Redesigning a small helical binder for a bacterial ribosomal silencing factor

The target is the ribosomal silencing factor RsfS, from bacteria.

Target sequence: MNFRNLAKECAGLALTKKAKEILILDIRKLTSITDYFVICNGRSNIHVETIAESIVSKLKGKGIRPLHIEGEKQAQWLLIDYVGVIVHVFYEPTRKFYGLEKLWVEGKKVKFQEGKRKKPKRSSKL

Starting binder sequence: NNFFKKFEEIKSALVDFGVGLRGLSRDPKIRAAISKAIDAAKNLTPSSSDADFDAVQKAFNKAIDESPEFADSFKKQLKSIAKDIVKELKKLLQ

A model of the two together, with the target as the first chain:
């Protein structure tokens, strides 16, 4: 229902599957087809598939189904369309090779809550 | 020789870009136009002419420009990506 919250949920699910470089963008100024991009990387084609399958499976359990999915077979640029949120899961070298950062240069970053333990990794409080 | 392997790598990048681009459109006419551009990209070979490479780039540009779904700045970024990939293919043949 709330597409900003759906975008955050998709990013969180990607994080639980160890996706890298997770980014949420408000792109309403760039396109009319969606409100938000969620962008992340997998380290292998299998990892890309695992991230995408986790998102799709978890949201299906909540009654949320994608309008369509592109790029599943190649797992190089996998796109999941949730209408108000489009999730992009890239194979990391493909993302860098294409210079795809151009797609979101003008997008507004949405703050994604990081786990408190991600930032100060050198803490030895354990 | 790595020439043909590199050509296929860059060509695959253009095809993958086309698939991602198609995923960004819900307009059936635009999606069909992108699919035709993808097919044209798949048909490129090292024997293809500059005109053949330019025609593929123009097919992507036309589909992007005709989309009612994208702001002008987004169209510019999408076309720039397609242009850069096609440029890399042409450079390989130089």
């Amino acid at each position: 229902m709330n597409f900003r919250n759906l975008a955050k949920e998709c990013a969180g699910l990607a994080l639980t599957k160890k996706a890298k470089e997770i980014l949420i963008l408000d792109i309403r100024k760039l396109t009319s087809i969606t409100d938000y991009f969620v962008i992340c990387n997998g380290r292998s084609n299998i990892h890309v598939e695992t991230i995408a399958e986790s998102i799709v499976s978890k949201l299906k359990g909540k009654g949320i189904r994608p309008l369509h999915i592109e790029g599943e077979k190649q797992a190089q640029w996998l796109l999941i369309d949730y209408v108000g949120v489009i999730v992009h899961v890239f194979y990391e070298p493909t993302r860098k090779f294409y210079g795809l950062e151009k797609l979101w240069v003008e997008g507004k970053k949405v703050k994604f809550q990081e786990g408190k333990r991600k930032k100060p990794k050198r803490s030895s409080k354990l | 020789n790595n020439f043909f392997k590199k050509f296929e790598e860059i060509k695959s990048a253009l095809v993958d870009f086309g698939v991602g681009l198609r995923g960004l459109s819900r307009d059936p006419k635009i999606r069909a136009a992108i699919s035709k551009a993808i097919d044209a990209a798949k048909n490129l070979t090292p024997s293809s002419s500059d005109a053949d490479f330019d025609a593929v780039q123009k097919a992507f540009n036309k589909a992007i420009d005709e989309s009612p779904e994208f702001a002008d700045s987004f169209k510019k970024q999408l076309k720039s990506i397609a242009k850069d990939i096609v440029k890399e293919l042409k450079k390989l043949l130089q």

Every structure and every verdict on binding below comes from computational prediction; none of it has been measured.

The first round makes one edit to the starting design, which serves as the first working design: G23W. Gly23 sits near the end of the binder's helix 1, where its backbone hydrogen-bonds to the target's His68, on a strand. The edit puts the largest natural side chain where there was none.

G23W: probably a far worse binder. The model no longer settles on a placement for the binder, so there are no new contacts to read. The likely reason is size, since a bulky indole has little room where a bare backbone lies close to the target. The starting design remains the working design.

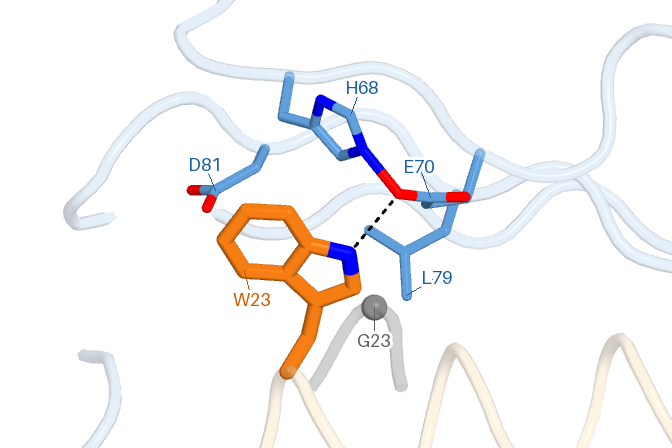
Close-up of G23W, with the old side chain in gray, the new one in orange, and the target's His68, Glu70, Leu79 and Asp81 in blue. Only one of the repeated predictions is pictured each time, with dashes for its possible hydrogen bonds; only those that persist from model to model count as bonds in the text.

The second round pairs two edits, R22Y and F70L. Arg22, on helix 1, forms a salt bridge with the target's Glu70. Phe70, in the loop before helix 4, only grazes the target's Thr31.

For the R22Y and F70L variant, binding to the target probably deteriorates, and by a wide margin. Again the prediction gives no trustworthy placement. Tyrosine carries no positive charge to pair with Glu70, which may well contribute, but the two edits are not separated here. The working design is unchanged.

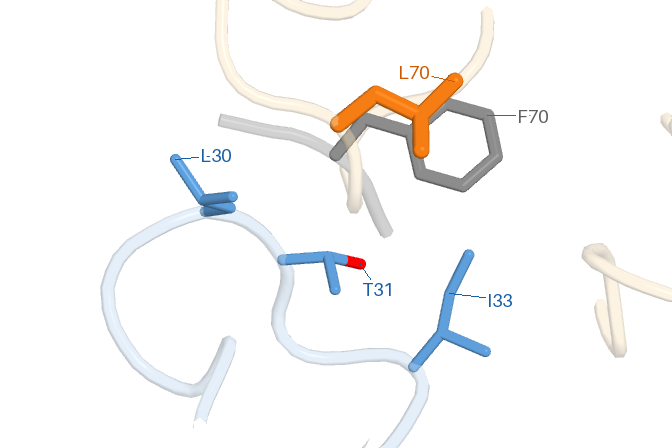
Close-up of F70L, with the target's Leu30, Thr31 and Ile33 drawn.

The third round is D84N. Asp84 lies on helix 4 and forms a salt bridge with the target's Lys102, on a helix. Asparagine is nearly the same size but has no charge.

The D84N variant shows better predicted binding. Yet Asn84 makes no lasting contact with the target, and nearby Ile81 loses its contact with Leu103. The contacts do not explain the gain; at most they suggest that the salt bridge was worth less than it looked. D84N is carried forward into the working design.

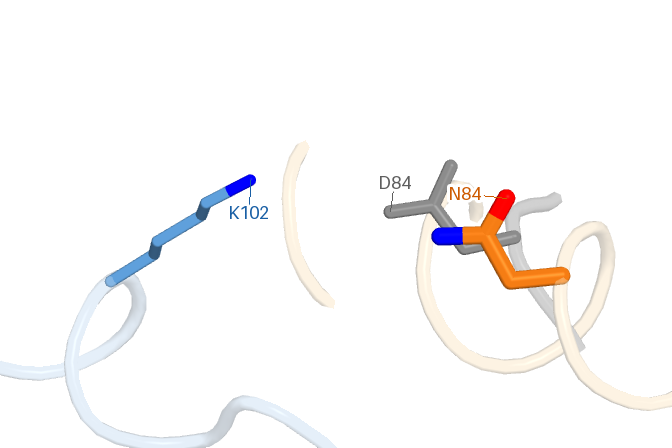
Close-up of D84N, with the target's Lys102 drawn.

The fourth round is F74M. Phe74, near the start of helix 4, rests against the target's Thr31, Ile33, Phe37 and Leu103, a mostly greasy patch. Methionine is also nonpolar, but flexible and not aromatic.

F74M: probably no real change in binding. Met74 still touches Thr31, Ile33 and Leu103 and gives up only Phe37. One nonpolar side chain seems able to stand in for another here. The working design keeps Phe74.

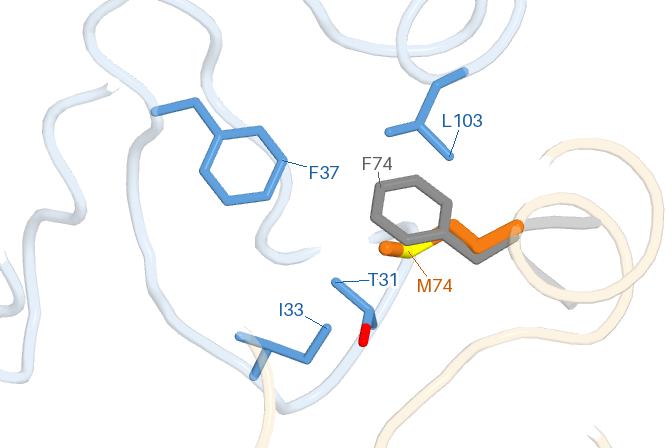
Close-up of F74M, with the target's Thr31, Ile33, Phe37 and Leu103 drawn.

The fifth round combines F74M with a second edit, I81V. Phe74 has the contacts just described. Ile81, two turns further along helix 4, lies against the target's Tyr98 and Leu100. Valine has the same branched shape with one carbon fewer.

For the F74M and I81V variant, binding to the target probably improves. Met74 keeps Thr31 and Ile33, and Val81 keeps only Tyr98. Elsewhere, Ala71 picks up Leu30 while Arg26 loses its packing against Val83. The count of contacts does not account for the gain. F74M alone made no real difference, so the improvement seems to need I81V, though I81V has not been tested by itself. Both edits join the working design.

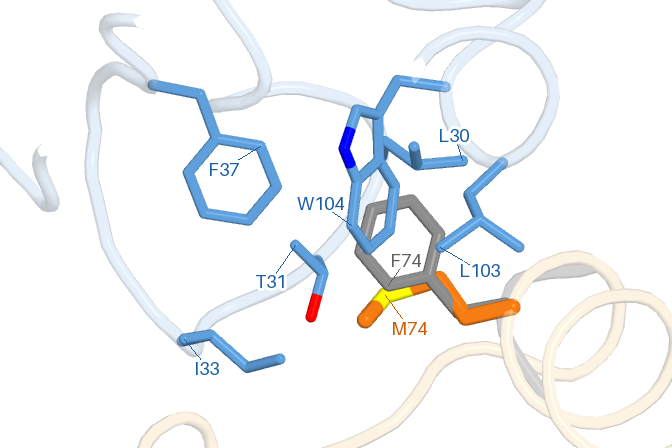
Close-up of F74M in the double variant, with the target's Leu30, Thr31, Ile33, Phe37, Leu103 and Trp104 drawn.

The sixth round is D16G. Asp16, in the middle of helix 1, rests against the target's Gln74 and Gln76, both in a loop. Glycine removes the side chain altogether, and it also tends to loosen a helix.

The D16G variant shows better predicted binding. Gly16 makes only slight contact with Gln74, Trp77 and Tyr98. A plausible reading is that the aspartate's contacts with the two glutamines were not helping. D16G is carried forward.

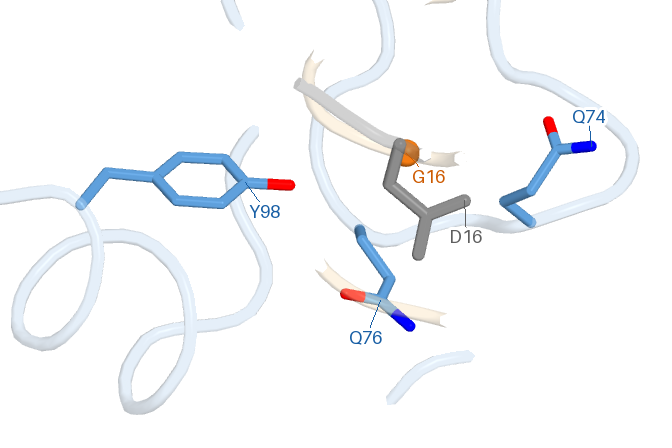
Close-up of D16G, with the target's Gln74, Gln76 and Tyr98 drawn.

The seventh round brings V19L and L24Y together, both on helix 1. Val19 lies against the target's Glu70. Leu24 sits against Phe37, Trp77 and Leu79, a greasy pocket on the target.

V19L with L24Y: probably a far worse binder. Leu19 now touches Gly71 instead of Glu70. Tyr24 reaches more of the target than leucine did, adding Ile33, Ile86 and His88 to the three earlier partners. Glu69 also gains Ile33, and Leu78 gains Leu103. More contact does not mean better predicted binding here. Tyrosine's extra bulk and its polar hydroxyl may suit the greasy pocket poorly, but V19L could share the blame. The working design stands.

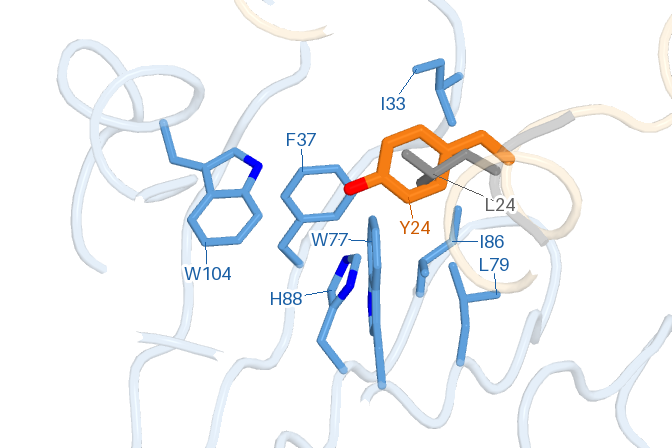
Close-up of L24Y, with the target's Ile33, Phe37, Trp77, Leu79, Ile86, His88 and Trp104 drawn.

The eighth round is V81L. Val81, on helix 4, now rests against both Tyr98 and Leu100 of the target. Leucine is one carbon larger, and its branch lies further from the backbone.

For the V81L variant, binding to the target probably deteriorates. Leu81 touches the same two residues, so the contacts do not explain the loss. The difference in size and shape is the obvious suspect. Val81 stays.

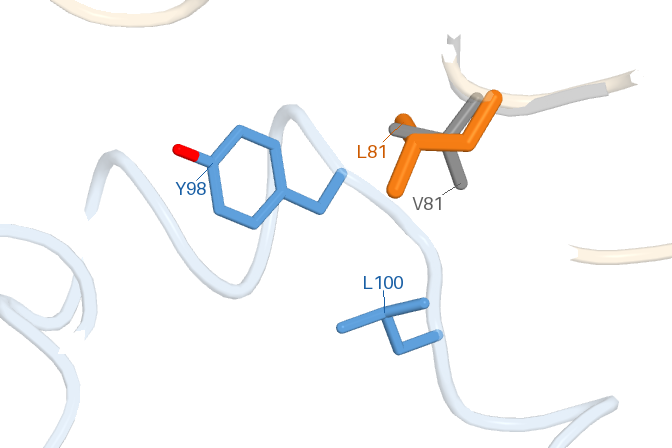
Close-up of V81L, with the target's Tyr98 and Leu100 drawn.

The ninth round is G16F, at the helix 1 position where glycine only grazes Gln74, Trp77 and Tyr98. Phenylalanine fills that space with a large aromatic ring.

The G16F variant shows poorer predicted binding. Phe16 packs against Gln74 and Gln76, while Glu88, on helix 4, loses its contact with the target's Phe97. A greasy ring probably gains little from two polar glutamines, and its bulk may disturb the fit nearby. Gly16 stays.

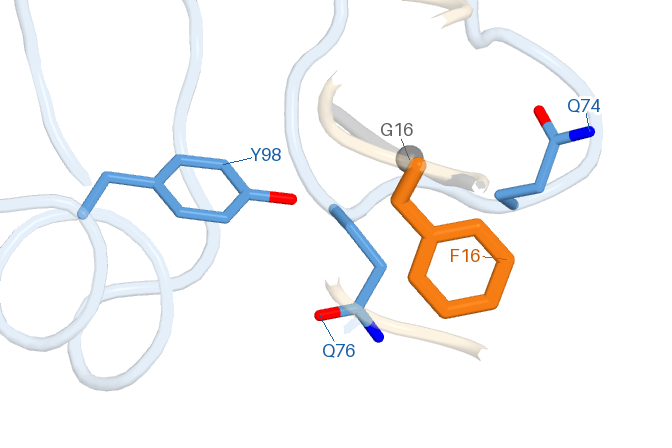
Close-up of G16F, with the target's Gln74, Gln76 and Tyr98 drawn.

The tenth round pairs E69K with Q77Y. Glu69, in the loop before helix 4, hydrogen-bonds through its backbone to the target's Thr31. Gln77, on helix 4, lies against Lys102 and Leu103.

E69K with Q77Y: probably a worse binder. Lys69 keeps the backbone bond and adds contact with Ile33, and Tyr77 keeps both of its partners. Nothing in these contacts explains the result, and the two edits cannot be told apart. The working design is unchanged.

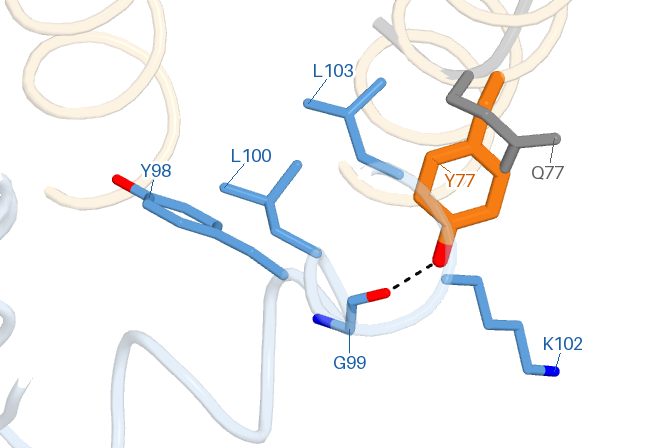
Close-up of Q77Y, with the target's Tyr98, Gly99, Leu100, Lys102 and Leu103 drawn.

The eleventh round pairs R26Y with M74L. Arg26, in the loop after helix 1, is heavily engaged: its side chain hydrogen-bonds to the backbone of the target's Ile33 and Val83, packs on Leu67 and forms a salt bridge with Asp81. Met74 touches Thr31, Ile33 and Leu103.

For the R26Y and M74L variant, binding to the target probably deteriorates badly. Tyr26 keeps only a hydrogen bond to Asp81. Leu74 holds Leu103 and gains Trp104, but loses Thr31 and Ile33. Glu69 gains Ile33, and Arg22 no longer packs on Glu70. Losing arginine's charge and most of its bonds is a likely cause, although M74L may add to it. Both original residues stay.

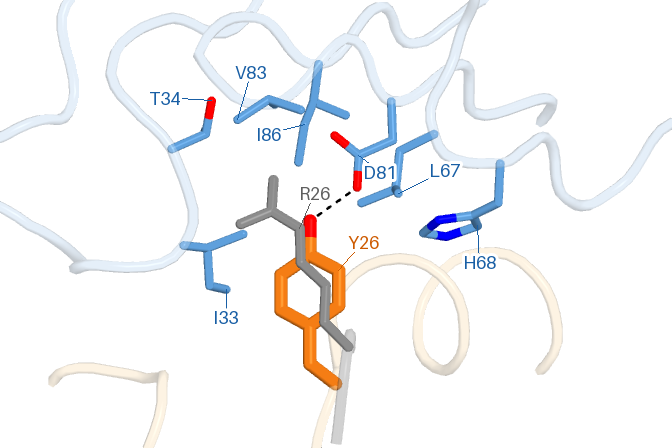
Close-up of R26Y, with the target's Ile33, Thr34, Leu67, His68, Asp81, Val83 and Ile86 drawn.

The twelfth round is S25L. Ser25, in the same loop, comes only marginally near the target's His68. The edit trades a small polar side chain for a larger greasy one.

The S25L variant shows poorer predicted binding. Leu25 still hardly meets His68, though Leu78 gains contact with Leu103. A greasy side chain that finds no greasy partner on the target probably brings no benefit. Ser25 stays.

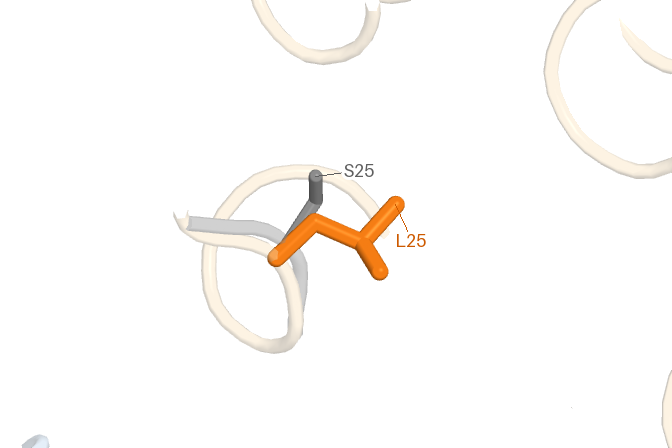
Close-up of S25L, where no target residue is close enough to be drawn.

The thirteenth round is L24I. Leu24, on helix 1, sits against the target's Phe37, Trp77 and Leu79. Isoleucine has the same atoms, with the branch moved next to the backbone.

L24I: probably a far worse binder. Ile24 reaches only Leu79. Arg22 loses its packing on Glu70, Arg26 on Leu67 and Met74 on Ile33. The likely lesson is shape: equal greasiness does not fill the pocket equally. Leu24 stays.

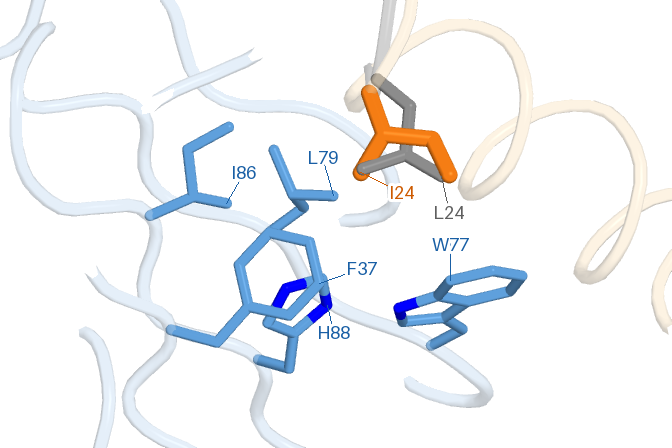
Close-up of L24I, with the target's Phe37, Trp77, Leu79, Ile86 and His88 drawn.

The fourteenth round pairs A71S with V81M. Ala71, at the end of the loop before helix 4, lightly touches the target's Leu30 and Thr31. Val81 rests against Tyr98 and Leu100.

For the A71S and V81M variant, binding to the target probably deteriorates. Ser71 still brushes Leu30, Met81 keeps both partners, and Leu78 gains Leu103. The contacts give no clear reason. A longer side chain at position 81 may be at fault, as it may be in V81L, but A71S is not ruled out. The working design is unchanged.

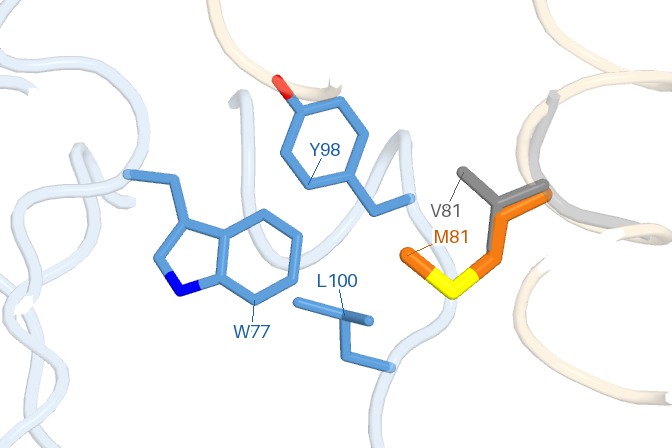
Close-up of V81M, with the target's Trp77, Tyr98 and Leu100 drawn.

The fifteenth round is G23R. Gly23 offers the target's His68 a backbone hydrogen bond, and the acidic Glu70 is close by. Arginine adds a long, positively charged side chain.

The G23R variant shows much poorer predicted binding. Arg23 gains a great deal: packing on His68, Glu70 and Leu79, a hydrogen bond to the backbone of Glu70, and a salt bridge with that residue. But the backbone bond to His68 disappears, Arg22 loses both its packing and its salt bridge with Glu70, and Arg26 loses Leu67. Glu69 gains Ile33. The new arginine seems to displace a working one while crowding a tight spot. Gly23 stays.

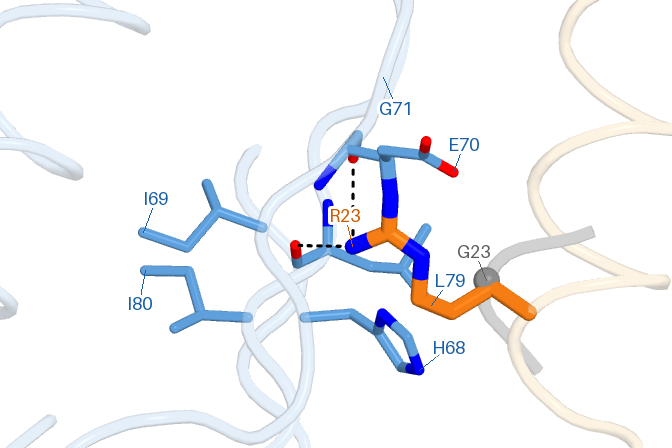
Close-up of G23R, with the target's His68, Ile69, Glu70, Gly71, Leu79 and Ile80 drawn.

The sixteenth round is F17M. Phe17, on helix 1, packs on the target's Trp77 and Tyr98, and its backbone hydrogen-bonds to Tyr98.

F17M: probably a worse binder. Met17 keeps the backbone bond and the packing on Tyr98 but loses Trp77. An aromatic ring probably suits these two aromatic neighbors better than a flexible chain does. Phe17 stays.

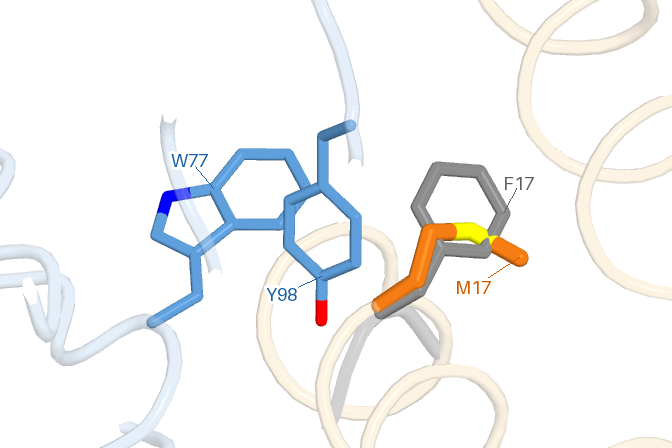
Close-up of F17M, with the target's Trp77 and Tyr98 drawn.

The seventeenth round is G16R, which puts a long, positively charged side chain where glycine only grazes Gln74, Trp77 and Tyr98.

For the G16R variant, binding to the target probably deteriorates sharply. Arg16 packs on Gln74 and Gln76, and Glu88 loses Phe97. The glutamines carry no charge to pair with arginine, so the added side chain probably brings bulk without a matching reward. Gly16 stays.

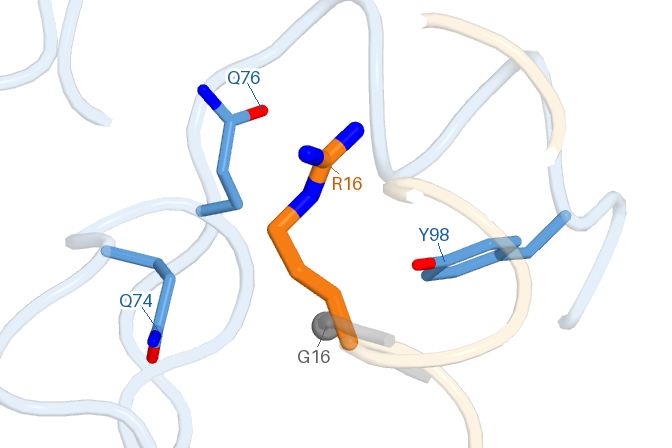
Close-up of G16R, with the target's Gln74, Gln76 and Tyr98 drawn.

The eighteenth round is G16K, at the same position and with the same light glycine contacts. Lysine is also long and positively charged, but slimmer than arginine.

The G16K variant shows much poorer predicted binding. Lys16 packs on Gln74 and Gln76, Glu88 loses Phe97, and Arg22 loses its packing on Glu70. As with arginine, the charge seems to find no opposite partner here. Gly16 stays.

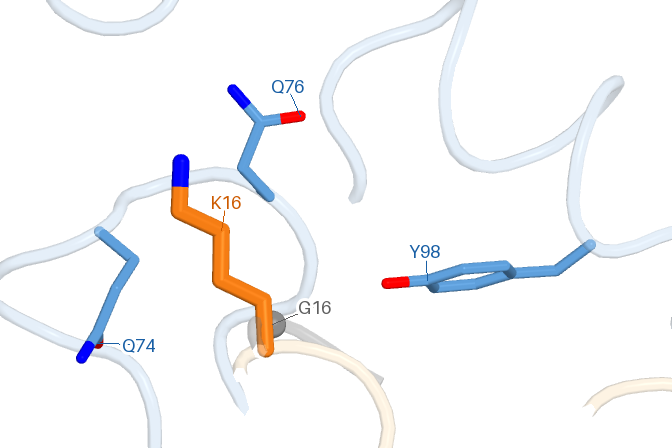
Close-up of G16K, with the target's Gln74, Gln76 and Tyr98 drawn.

The best design overall is therefore the one reached in the sixth round, carrying D16G, F74M, I81V and D84N. It is predicted to bind far better than the starting design, and its modelled interface is a confident one.

Final binder sequence: NNFFKKFEEIKSALVGFGVGLRGLSRDPKIRAAISKAIDAAKNLTPSSSDADFDAVQKAFNKAIDESPEFADSMKKQLKSVAKNIVKELKKLLQ

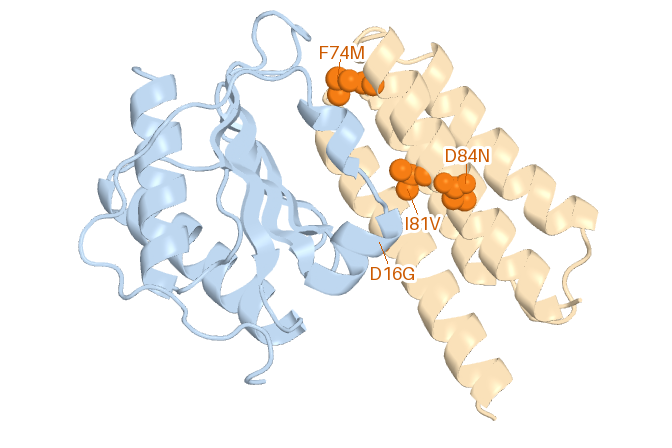
The whole final complex, with the target in pale blue, the binder in pale orange, and the side chains that differ from the start shown as orange spheres.

What does this target want from a binder? The predictions favor a greasy core with a few well-placed charges around it. At position 24, leucine fits the pocket of Phe37, Trp77 and Leu79; isoleucine reaches too little of it, and tyrosine, tested only alongside V19L, fared no better despite touching more. At position 17, an aromatic ring suits Trp77 and Tyr98. Position 81 favors valine against Tyr98 and Leu100: leucine is predicted to be worse, and methionine, tested with A71S, points the same way. Position 74 tolerates phenylalanine or methionine, while leucine there remains unsettled because it was tested only with R26Y.

The charges that appear to matter are the binder's arginines. Arg22 pairs with Glu70, and Arg26 with Asp81 and the neighboring backbone. Replacing either went with a large predicted loss, though always with a second edit present. Not every salt bridge pays, however: giving up the one between Asp84 and Lys102 is predicted to help.

Where the binder runs close to the target, small is best. Position 23 favors glycine, whose backbone reaches His68; both large replacements are predicted to be far worse, even the arginine that gains a salt bridge. Position 16 also favors glycine over acidic, basic and aromatic side chains alike. The things to avoid are bulk at these two glycines, a greasy side chain at position 25, where it meets almost nothing, and the assumption that a design with more contacts will also be predicted to bind better.